Engineer: The target is the leucine-responsive regulatory protein from Pseudomonadota, possibly just one domain of it: MLSNQDKKILSQLQDNGRMTIVELAKATDMSESTCLRRTKSLEDSGVIKSYGAMLDAEEAGFGVTAFVQVSIDQKSEAAFDLFKSAVKDHPLILECYSLSGPYDHLMKVVARTNKELSHFVLKTLRSFPEVREAQTLFVLDEVKHTTALPINLPQPVKKG

The starting minibinder is: DDDDRRNATINVYFVPDKDDDGDYDITRIELRDKDGNVLKEAPFDDGDDEEEAFDEMIEYILRR

Predicted complex (target, then binder):
């Protein structure tokens, strides 16, 4: 349960994670001691998972972004655990989700070159446990990318 | 052709049998349009590099 004060803090930090407690307290109309305590609590509870910089992939030298959907032949818990470990350790995989539908997982993959991506799909995924099929969809244009959750969005009216 | 390019995917199929260690092979690489029709596949011809075929499909999709 997020209080209104907690939502104020989180909204500011989602806009600027480098705010000092002094700046944050001013922006949220709180005392510095209250703001510090609440921010610490949000960090300790895990509502704030981490802080980090978001990089422009092309400017950082990663000119290829693709989504790769994979099917795993055996869906045992042991095979799934091995797959998760391989995914977690691989630096080119930025995101991985288990999905409903015809494929088991969706990965967001970045590469510096076309050859790096092809090597990932043809060699790296080949070494992952029990991968049967990989479908690669290429990002042609990044229309929107945000991590900010809309915690102040009003609830839709339910009258139907 | 340009609409086909922008909606195309590359599908790769692997042999999953671990009893033949080191022989997880790619059986097929397909370039498909938005409707799932196969526009091109590899390796059809003997001797061609799977990676080169995949790279050509990438270049087709990402043409700039």
């Amino acid at each position: 349960m997020l209080s209104n004060q907690d939502k104020k803090i989180l909204s500011q930090l989602q806009d600027n994670g480098r705010m000092t407690i002094v700046e944050l307290a001013k922006a949220t109309d709180m005392s510095e001691s209250t703001c510090l305590r609440r921010t610490k609590s949000l960090e300790d509870s895990g509502v704030i998972k981490s802080y980090g910089a978001m990089l422009d992939a092309e400017e950082a030298g990663f000119g290829v972004t693709a989504f790769v959907q994979v099917s795993i032949d055996q869906k045992s818990e042991a095979a799934f655990d091995l797959f998760k470990s391989a995914v977690k350790d691989h630096p080119l995989i930025l995101e991985c989700y288990s999905l409903s539908g015809p494929y088991d997982h969706l990965m967001k993959v970045v590469a510096r070159t076309n050859k790096e991506l092809s090597h990932f799909v043809l060699k790296t995924l080949r070494s992952f446990p029990e991968v049967r099929e990989a479908q690669t969809l290429f990002v042609l244009d990044e229309v929107k990318h945000t991590t900010a959750l809309p915690i102040n969005l009003p609830q839709p009216v339910k009258k139907g | 052709d340009d609409d086909d390019r922008r909606n195309a995917t590359i599908n790769v199929y692997f042999v999953p049998d671990k009893d033949d260690d080191g022989d997880y092979d790619i059986t097929r690489i397909e370039l498909r349009d938005k409707d799932g029709n196969v526009l091109k596949e590899a390796p059809f011809d003997d001797g061609d590099d799977e990676e080169e075929a995949f790279d050509e499909m990438i270049e087709y999709i990402l043409r700039r």

Analyst: All the structures and binding effects discussed here come from calculation, not experiment.

Engineer: What does Y24->L do, in a loop of the binder?

Analyst: It is predicted to improve binding, so this design becomes the template, the best so far and the base for further edits. Y24 only hydrogen-bonds through its backbone to target R126. L24 keeps that bond, adds one between the two backbones, and rests against target R126 and V131, while binder F14 gains contact with target L125. Leucine probably lets the loop sit closer than tyrosine does.

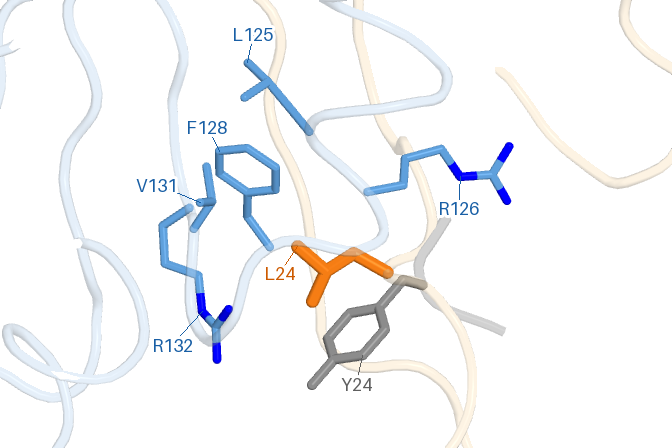
Y24->L near target R126 and V131, with the old side chain gray, the new one orange and target residues blue. Only one of the repeated predictions is pictured each time, with dashes for its possible hydrogen bonds; the description keeps to bonds found in a majority of the models.

Engineer: How about I10->V in the binder's first strand, L24->Q in the loop and D25->Y in the second strand?

Analyst: The combination ranks worse than the template. V10 preserves the backbone bond to target T136 and the contact with F138. Q24 trades leucine's packing and backbone pairing for hydrogen bonds to the backbone of target R126, F128 and V131, and Y25 gives up a salt bridge to R126. Either change could contribute.

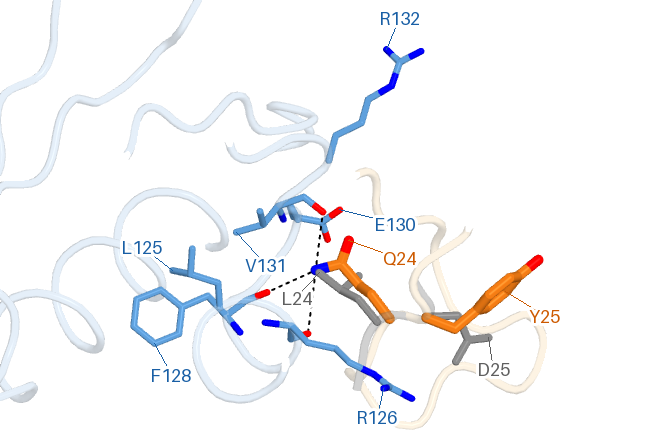
L24->Q and D25->Y near target R126, F128 and V131.

Engineer: And I58->P, in the binder's second helix?

Analyst: Computed binding goes down. Proline still touches target N114 and F138, as isoleucine does, but binder P16 loses target R132 and binder I29 loses target L122. Proline cannot donate a helical backbone hydrogen bond, so it may distort the binder.

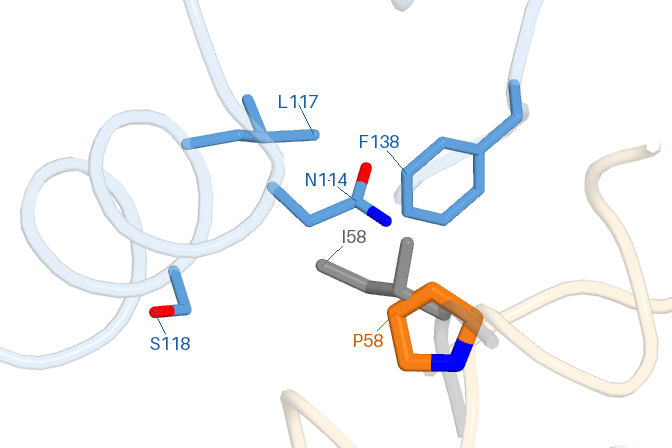
I58->P beside target N114 and F138.

Engineer: What happens with Y13->F, F14->Y and I29->M, all in the binder's strands?

Analyst: The ranking is about the same, and the template stays. F13 still lies against target E133 but cannot hydrogen-bond to it. Y14 keeps phenylalanine's contacts, including target L125, R126 and V131, and adds a hydrogen bond to the backbone of V121. M29 touches target L122 just as isoleucine does.

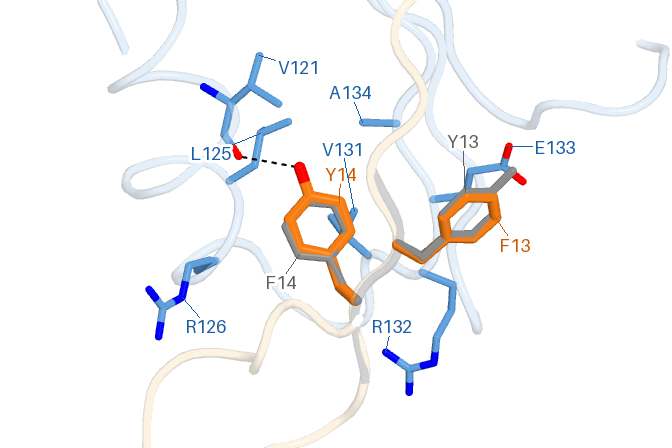
F14->Y and Y13->F near target V121, L125, V131 and E133.

Engineer: Take L24->A in the loop, with I58->A and L62->S in the second helix.

Analyst: Predicted binding is essentially unchanged. A24 loses target V131 but retains both backbone bonds to R126, suggesting that the loop's placement matters more than leucine's bulk. A58 still reaches target N114 and F138, while S62 exchanges packing on F138 for a hydrogen bond to N114. Gains and losses may cancel, and none of these edits is kept.

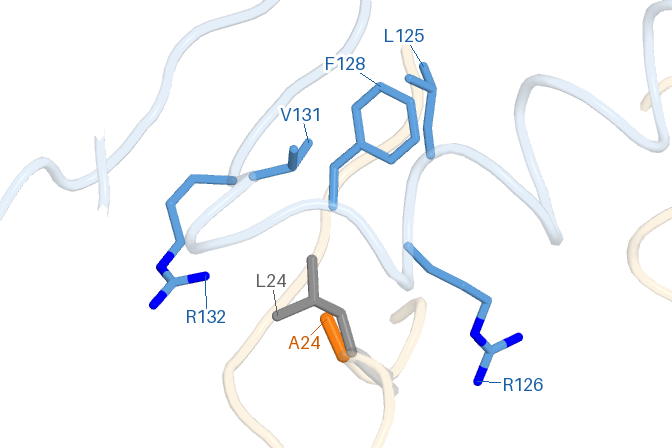
L24->A beside target R126 and V131.

Engineer: What about N11->V, in the first strand?

Analyst: The calculation has no real preference, so N11 stays. Valine replaces the hydrogen bond to target E133 with simple packing and still touches Q135, to which binder T9 now hydrogen-bonds. Asparagine's bond appears dispensable.

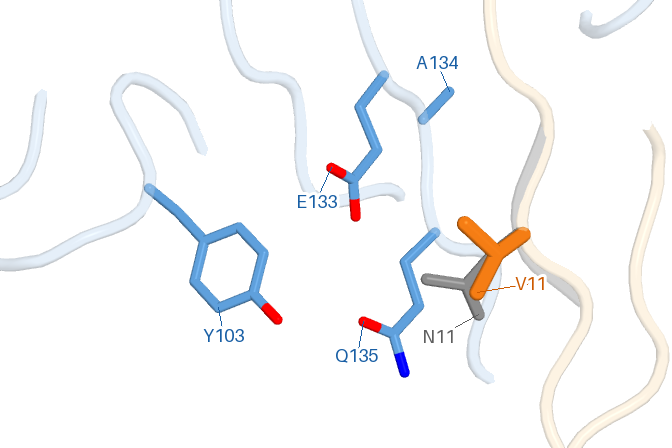
N11->V beside target E133 and Q135.

Engineer: And its neighbor, V12->T?

Analyst: It ranks level with the template and is not adopted. Threonine keeps the backbone bond to target A134 and the contact with V121, but loses L122. Its valine-like shape probably explains the tolerance.

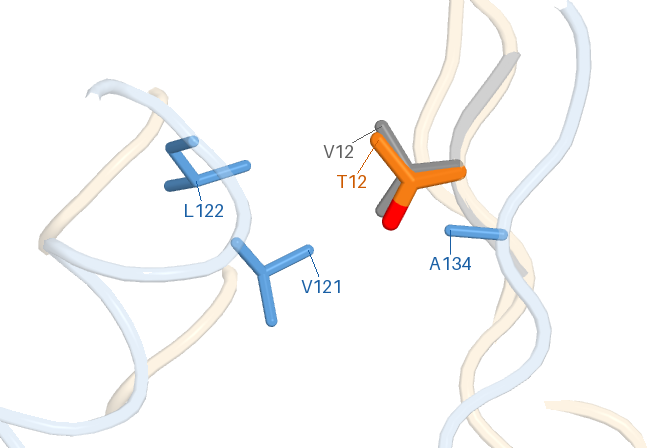
V12->T near target V121, L122 and A134.

Engineer: What does F54->Y do, in the second helix?

Analyst: Computed binding hardly moves, and F54 stays. The ring still sits on target S118, V121 and L122, and the new hydroxyl bonds to T136. The cost of taking that hydroxyl out of water may offset the bond.

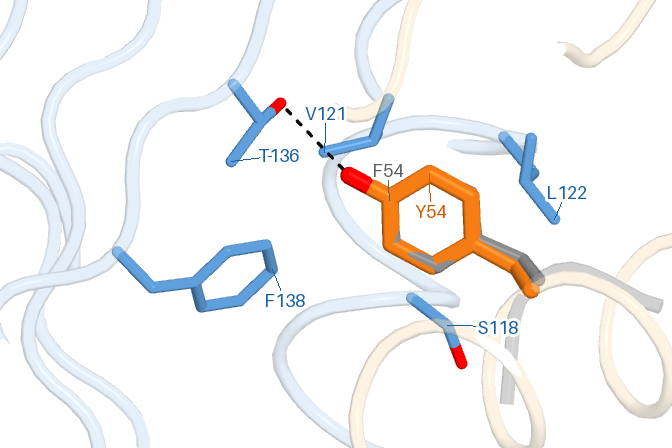
F54->Y among target S118, V121, L122 and T136.

Engineer: How do L24->I in the loop and E50->P and L62->H in the second helix fare?

Analyst: They are disfavored by the calculation. I24 loses the backbone pairing with target R126 and the packing on R126 and V131, and binder F14 loses target L125 and A134. Position 50 is marginal to the interface either way, and H62 still meets target F138. Isoleucine's branching near the backbone may unsettle the loop, though the helical proline could also be responsible.

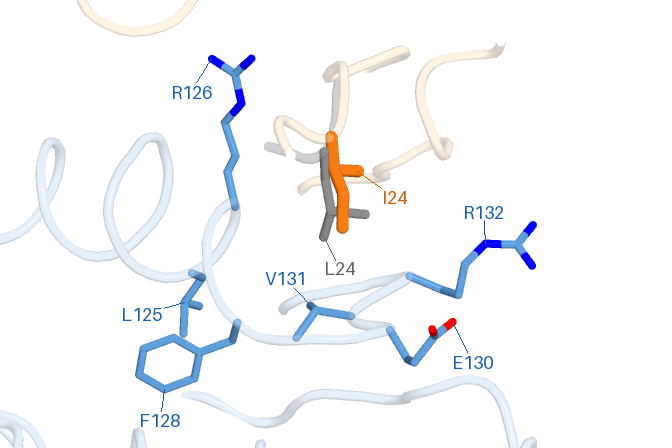
L24->I near target R126 and V131.

Engineer: Consider D25->E in the second strand, with E50->D and I58->R in the second helix.

Analyst: Together they are predicted to boost binding, and all three enter the template. E25 gives up the salt bridge to target R126, so that pairing seems unnecessary, and D50 only grazes target L122. R58 lies against target N114 and F138 as isoleucine does, presumably using its long hydrocarbon stem. Binder F54 gains target T136 and F138, while binder I29 loses target L122. Better seating of the helix is plausible, but no single edit can be credited.

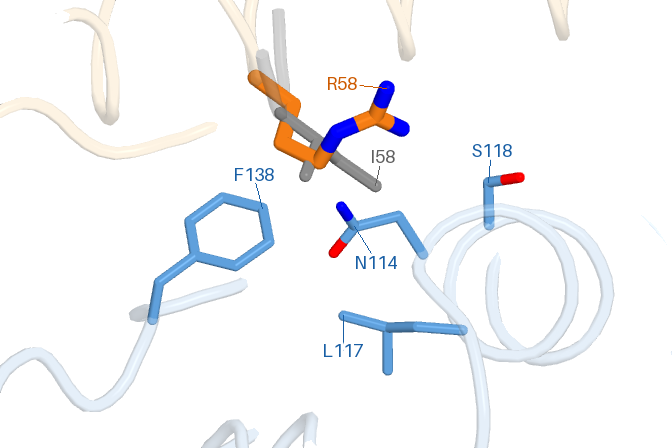
I58->R beside target N114 and F138.

Engineer: What about I10->L and Y13->N in the first strand, with L24->Y in the loop?

Analyst: This step ranks far worse than the new template. L10 keeps its contacts with target T136 and F138, but N13 loses the hydrogen bond and most contact with target E133. Y24 leaves target R126 and V131 for D73 and E130. Binder V12 also loses target V121, and binder F54 loses target T136. Tyrosine's return fits the first step's lesson, though it may not account for the whole drop.

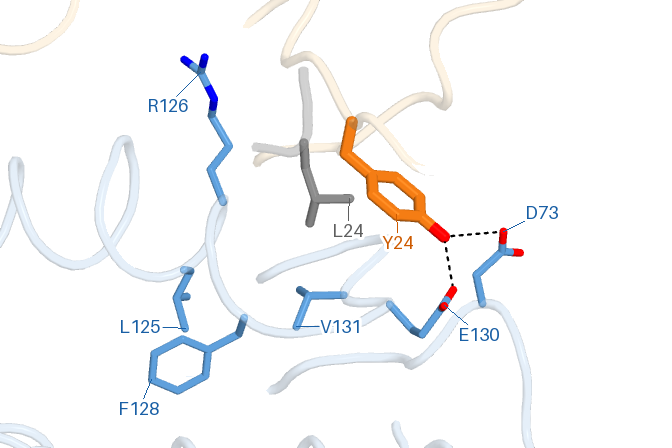
L24->Y near target D73, R126, E130 and V131.

Engineer: And Y13->F in the first strand, D23->E in the loop and E51->D in the second helix?

Analyst: Predicted binding holds steady, as does the template. F13 again keeps its packing on target E133 without the hydrogen bond. E23 adds a salt bridge to its contact with target R126, and binder D46 forms one there too, while the shorter D51 largely withdraws from target L122. The extra charge pairs bring no net gain in this combination.

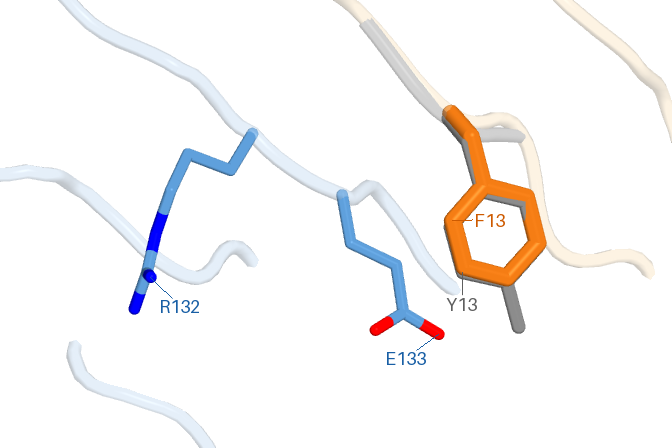
Y13->F beside target R132 and E133.

Engineer: What comes of T9->N and I10->H in the first strand, with D50->I in the second helix?

Analyst: They are predicted to impair binding severely, and the binder can no longer be placed reliably, so its new contacts are unknown. In the template, T9 rests on target Q135 and L137, and I10 pairs with T136 and packs against F138, while D50 is peripheral. More polar side chains may disrupt this stretch of strand, but the edits cannot be separated.

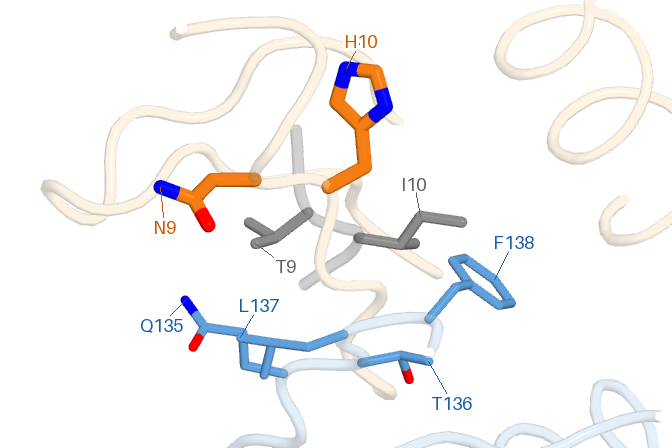
I10->H and T9->N near target Q135, T136, L137 and F138, with the variant overlaid on the earlier design's pose.

Engineer: How does F54->Y behave in the current template?

Analyst: It again ranks about the same and is left out. Both rings now touch target S118, V121, L122, T136 and F138. Tyrosine's added hydrogen bond to T136 still brings no predicted benefit.

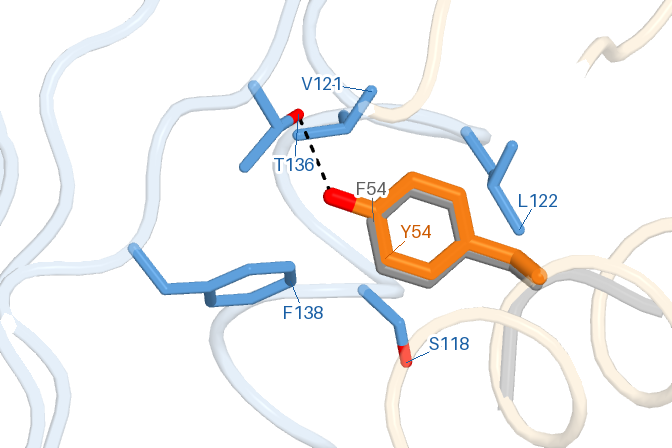
F54->Y near target V121, L122, T136 and F138.

Engineer: And V12->T in the current template?

Analyst: Computed binding stays much the same, and valine remains. Threonine now loses both target V121 and L122 but keeps the backbone bond to A134. Strand pairing may matter more here than those side-chain contacts.

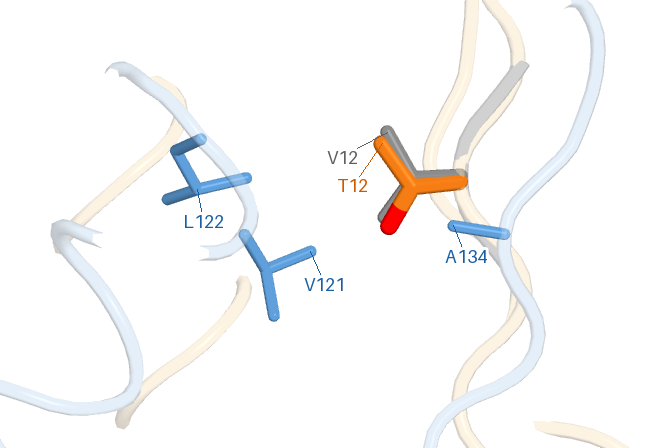
V12->T beside target V121, L122 and A134.

Engineer: What about V12->E and I26->V in the strands, with L24->F in the loop?

Analyst: The calculation strongly disfavors them. E12 keeps the backbone bond to target A134 and hydrogen-bonds to T136 and the backbone of Q135, but it puts a charge beside hydrophobic V121 and loses L122. F24 loses its hold on target R126 and V131, and V26 lets go of target L122 and R126. Burying a charge and releasing the loop could both be costly.

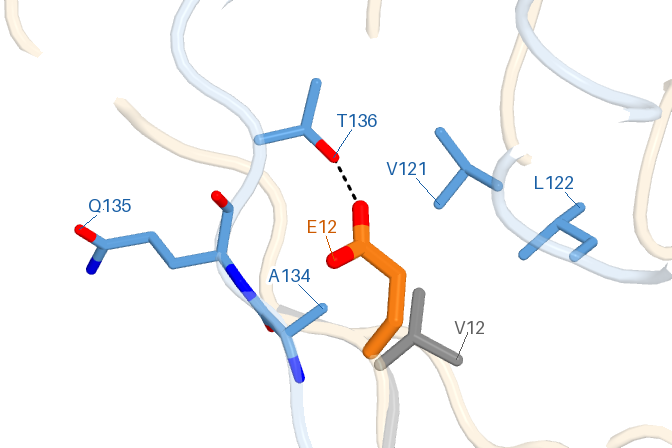
V12->E near target V121, A134, Q135 and T136.

Engineer: What does F14->E do, in the first strand?

Analyst: It is predicted to diminish binding sharply. Phenylalanine lies against target L125, R126 and the stretch from V131 to A134, and pairs with the backbone of R132. Glutamate retains only R126, now with a salt bridge, and binder L24 loses its backbone bonds to that residue. The ring appears to anchor both strand and loop in a way that a charge pair cannot.

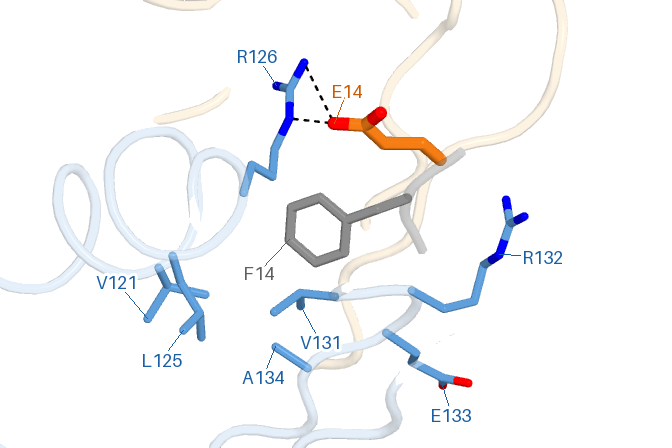
F14->E near target L125, R126, V131 and R132.

Engineer: And D20->V, in the binder's loop?

Analyst: The ranking barely changes, and D20 stays. Neither side chain makes lasting contact with the target, which probably explains the indifference.

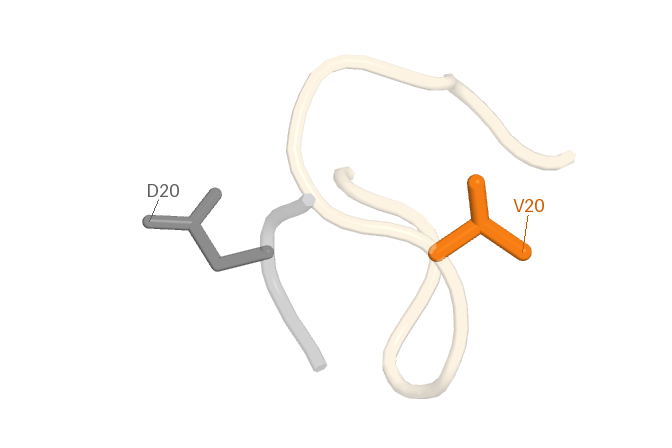
D20->V, with the old binder overlaid on the new pose and no target residue close enough to draw.

Engineer: Which design ranks best overall?

Analyst: The template carrying Y24->L, D25->E, E50->D and I58->R. It ranks better than the start, and its interface is predicted with confidence: DDDDRRNATINVYFVPDKDDDGDLEITRIELRDKDGNVLKEAPFDDGDDDEEAFDEMREYILRR

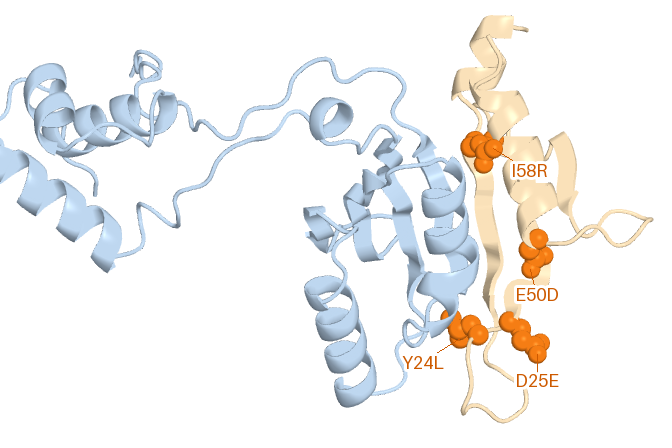
The whole final complex, with the target pale blue, the binder pale orange and side chains that differ from the start as orange spheres.

Engineer: So what does this target want from a binder?

Analyst: The predictions favor a strand that pairs through binder positions 10, 12 and 14 with the backbone of target T136, A134 and R132. They favor an aromatic ring at 14, against target L125 and V131, and a small uncharged residue such as valine or threonine at 12. Isoleucine at 10 covers target F138, and a ring at 13 rests on E133.

In the loop, leucine at binder position 24 is favored, apparently because it permits backbone pairing with target R126, as alanine also does. Nearby, binder I26 covers target L122 and R126. In the second helix, phenylalanine or tyrosine at 54 spans the patch around target V121 and L122, binder D55 forms a salt bridge with target K115, and position 58 accepts isoleucine, alanine or arginine against target N114 and F138.

The clearest things to avoid are glutamate at 14, proline at 58 and tyrosine at 24. Glutamine, isoleucine or phenylalanine at 24, glutamate at 12 and more polar residues at 9 and 10 are suspect, though they appear only alongside other edits. Extra side-chain hydrogen bonds and salt bridges show little predicted benefit, and they do not appear to make up for lost packing or backbone pairing.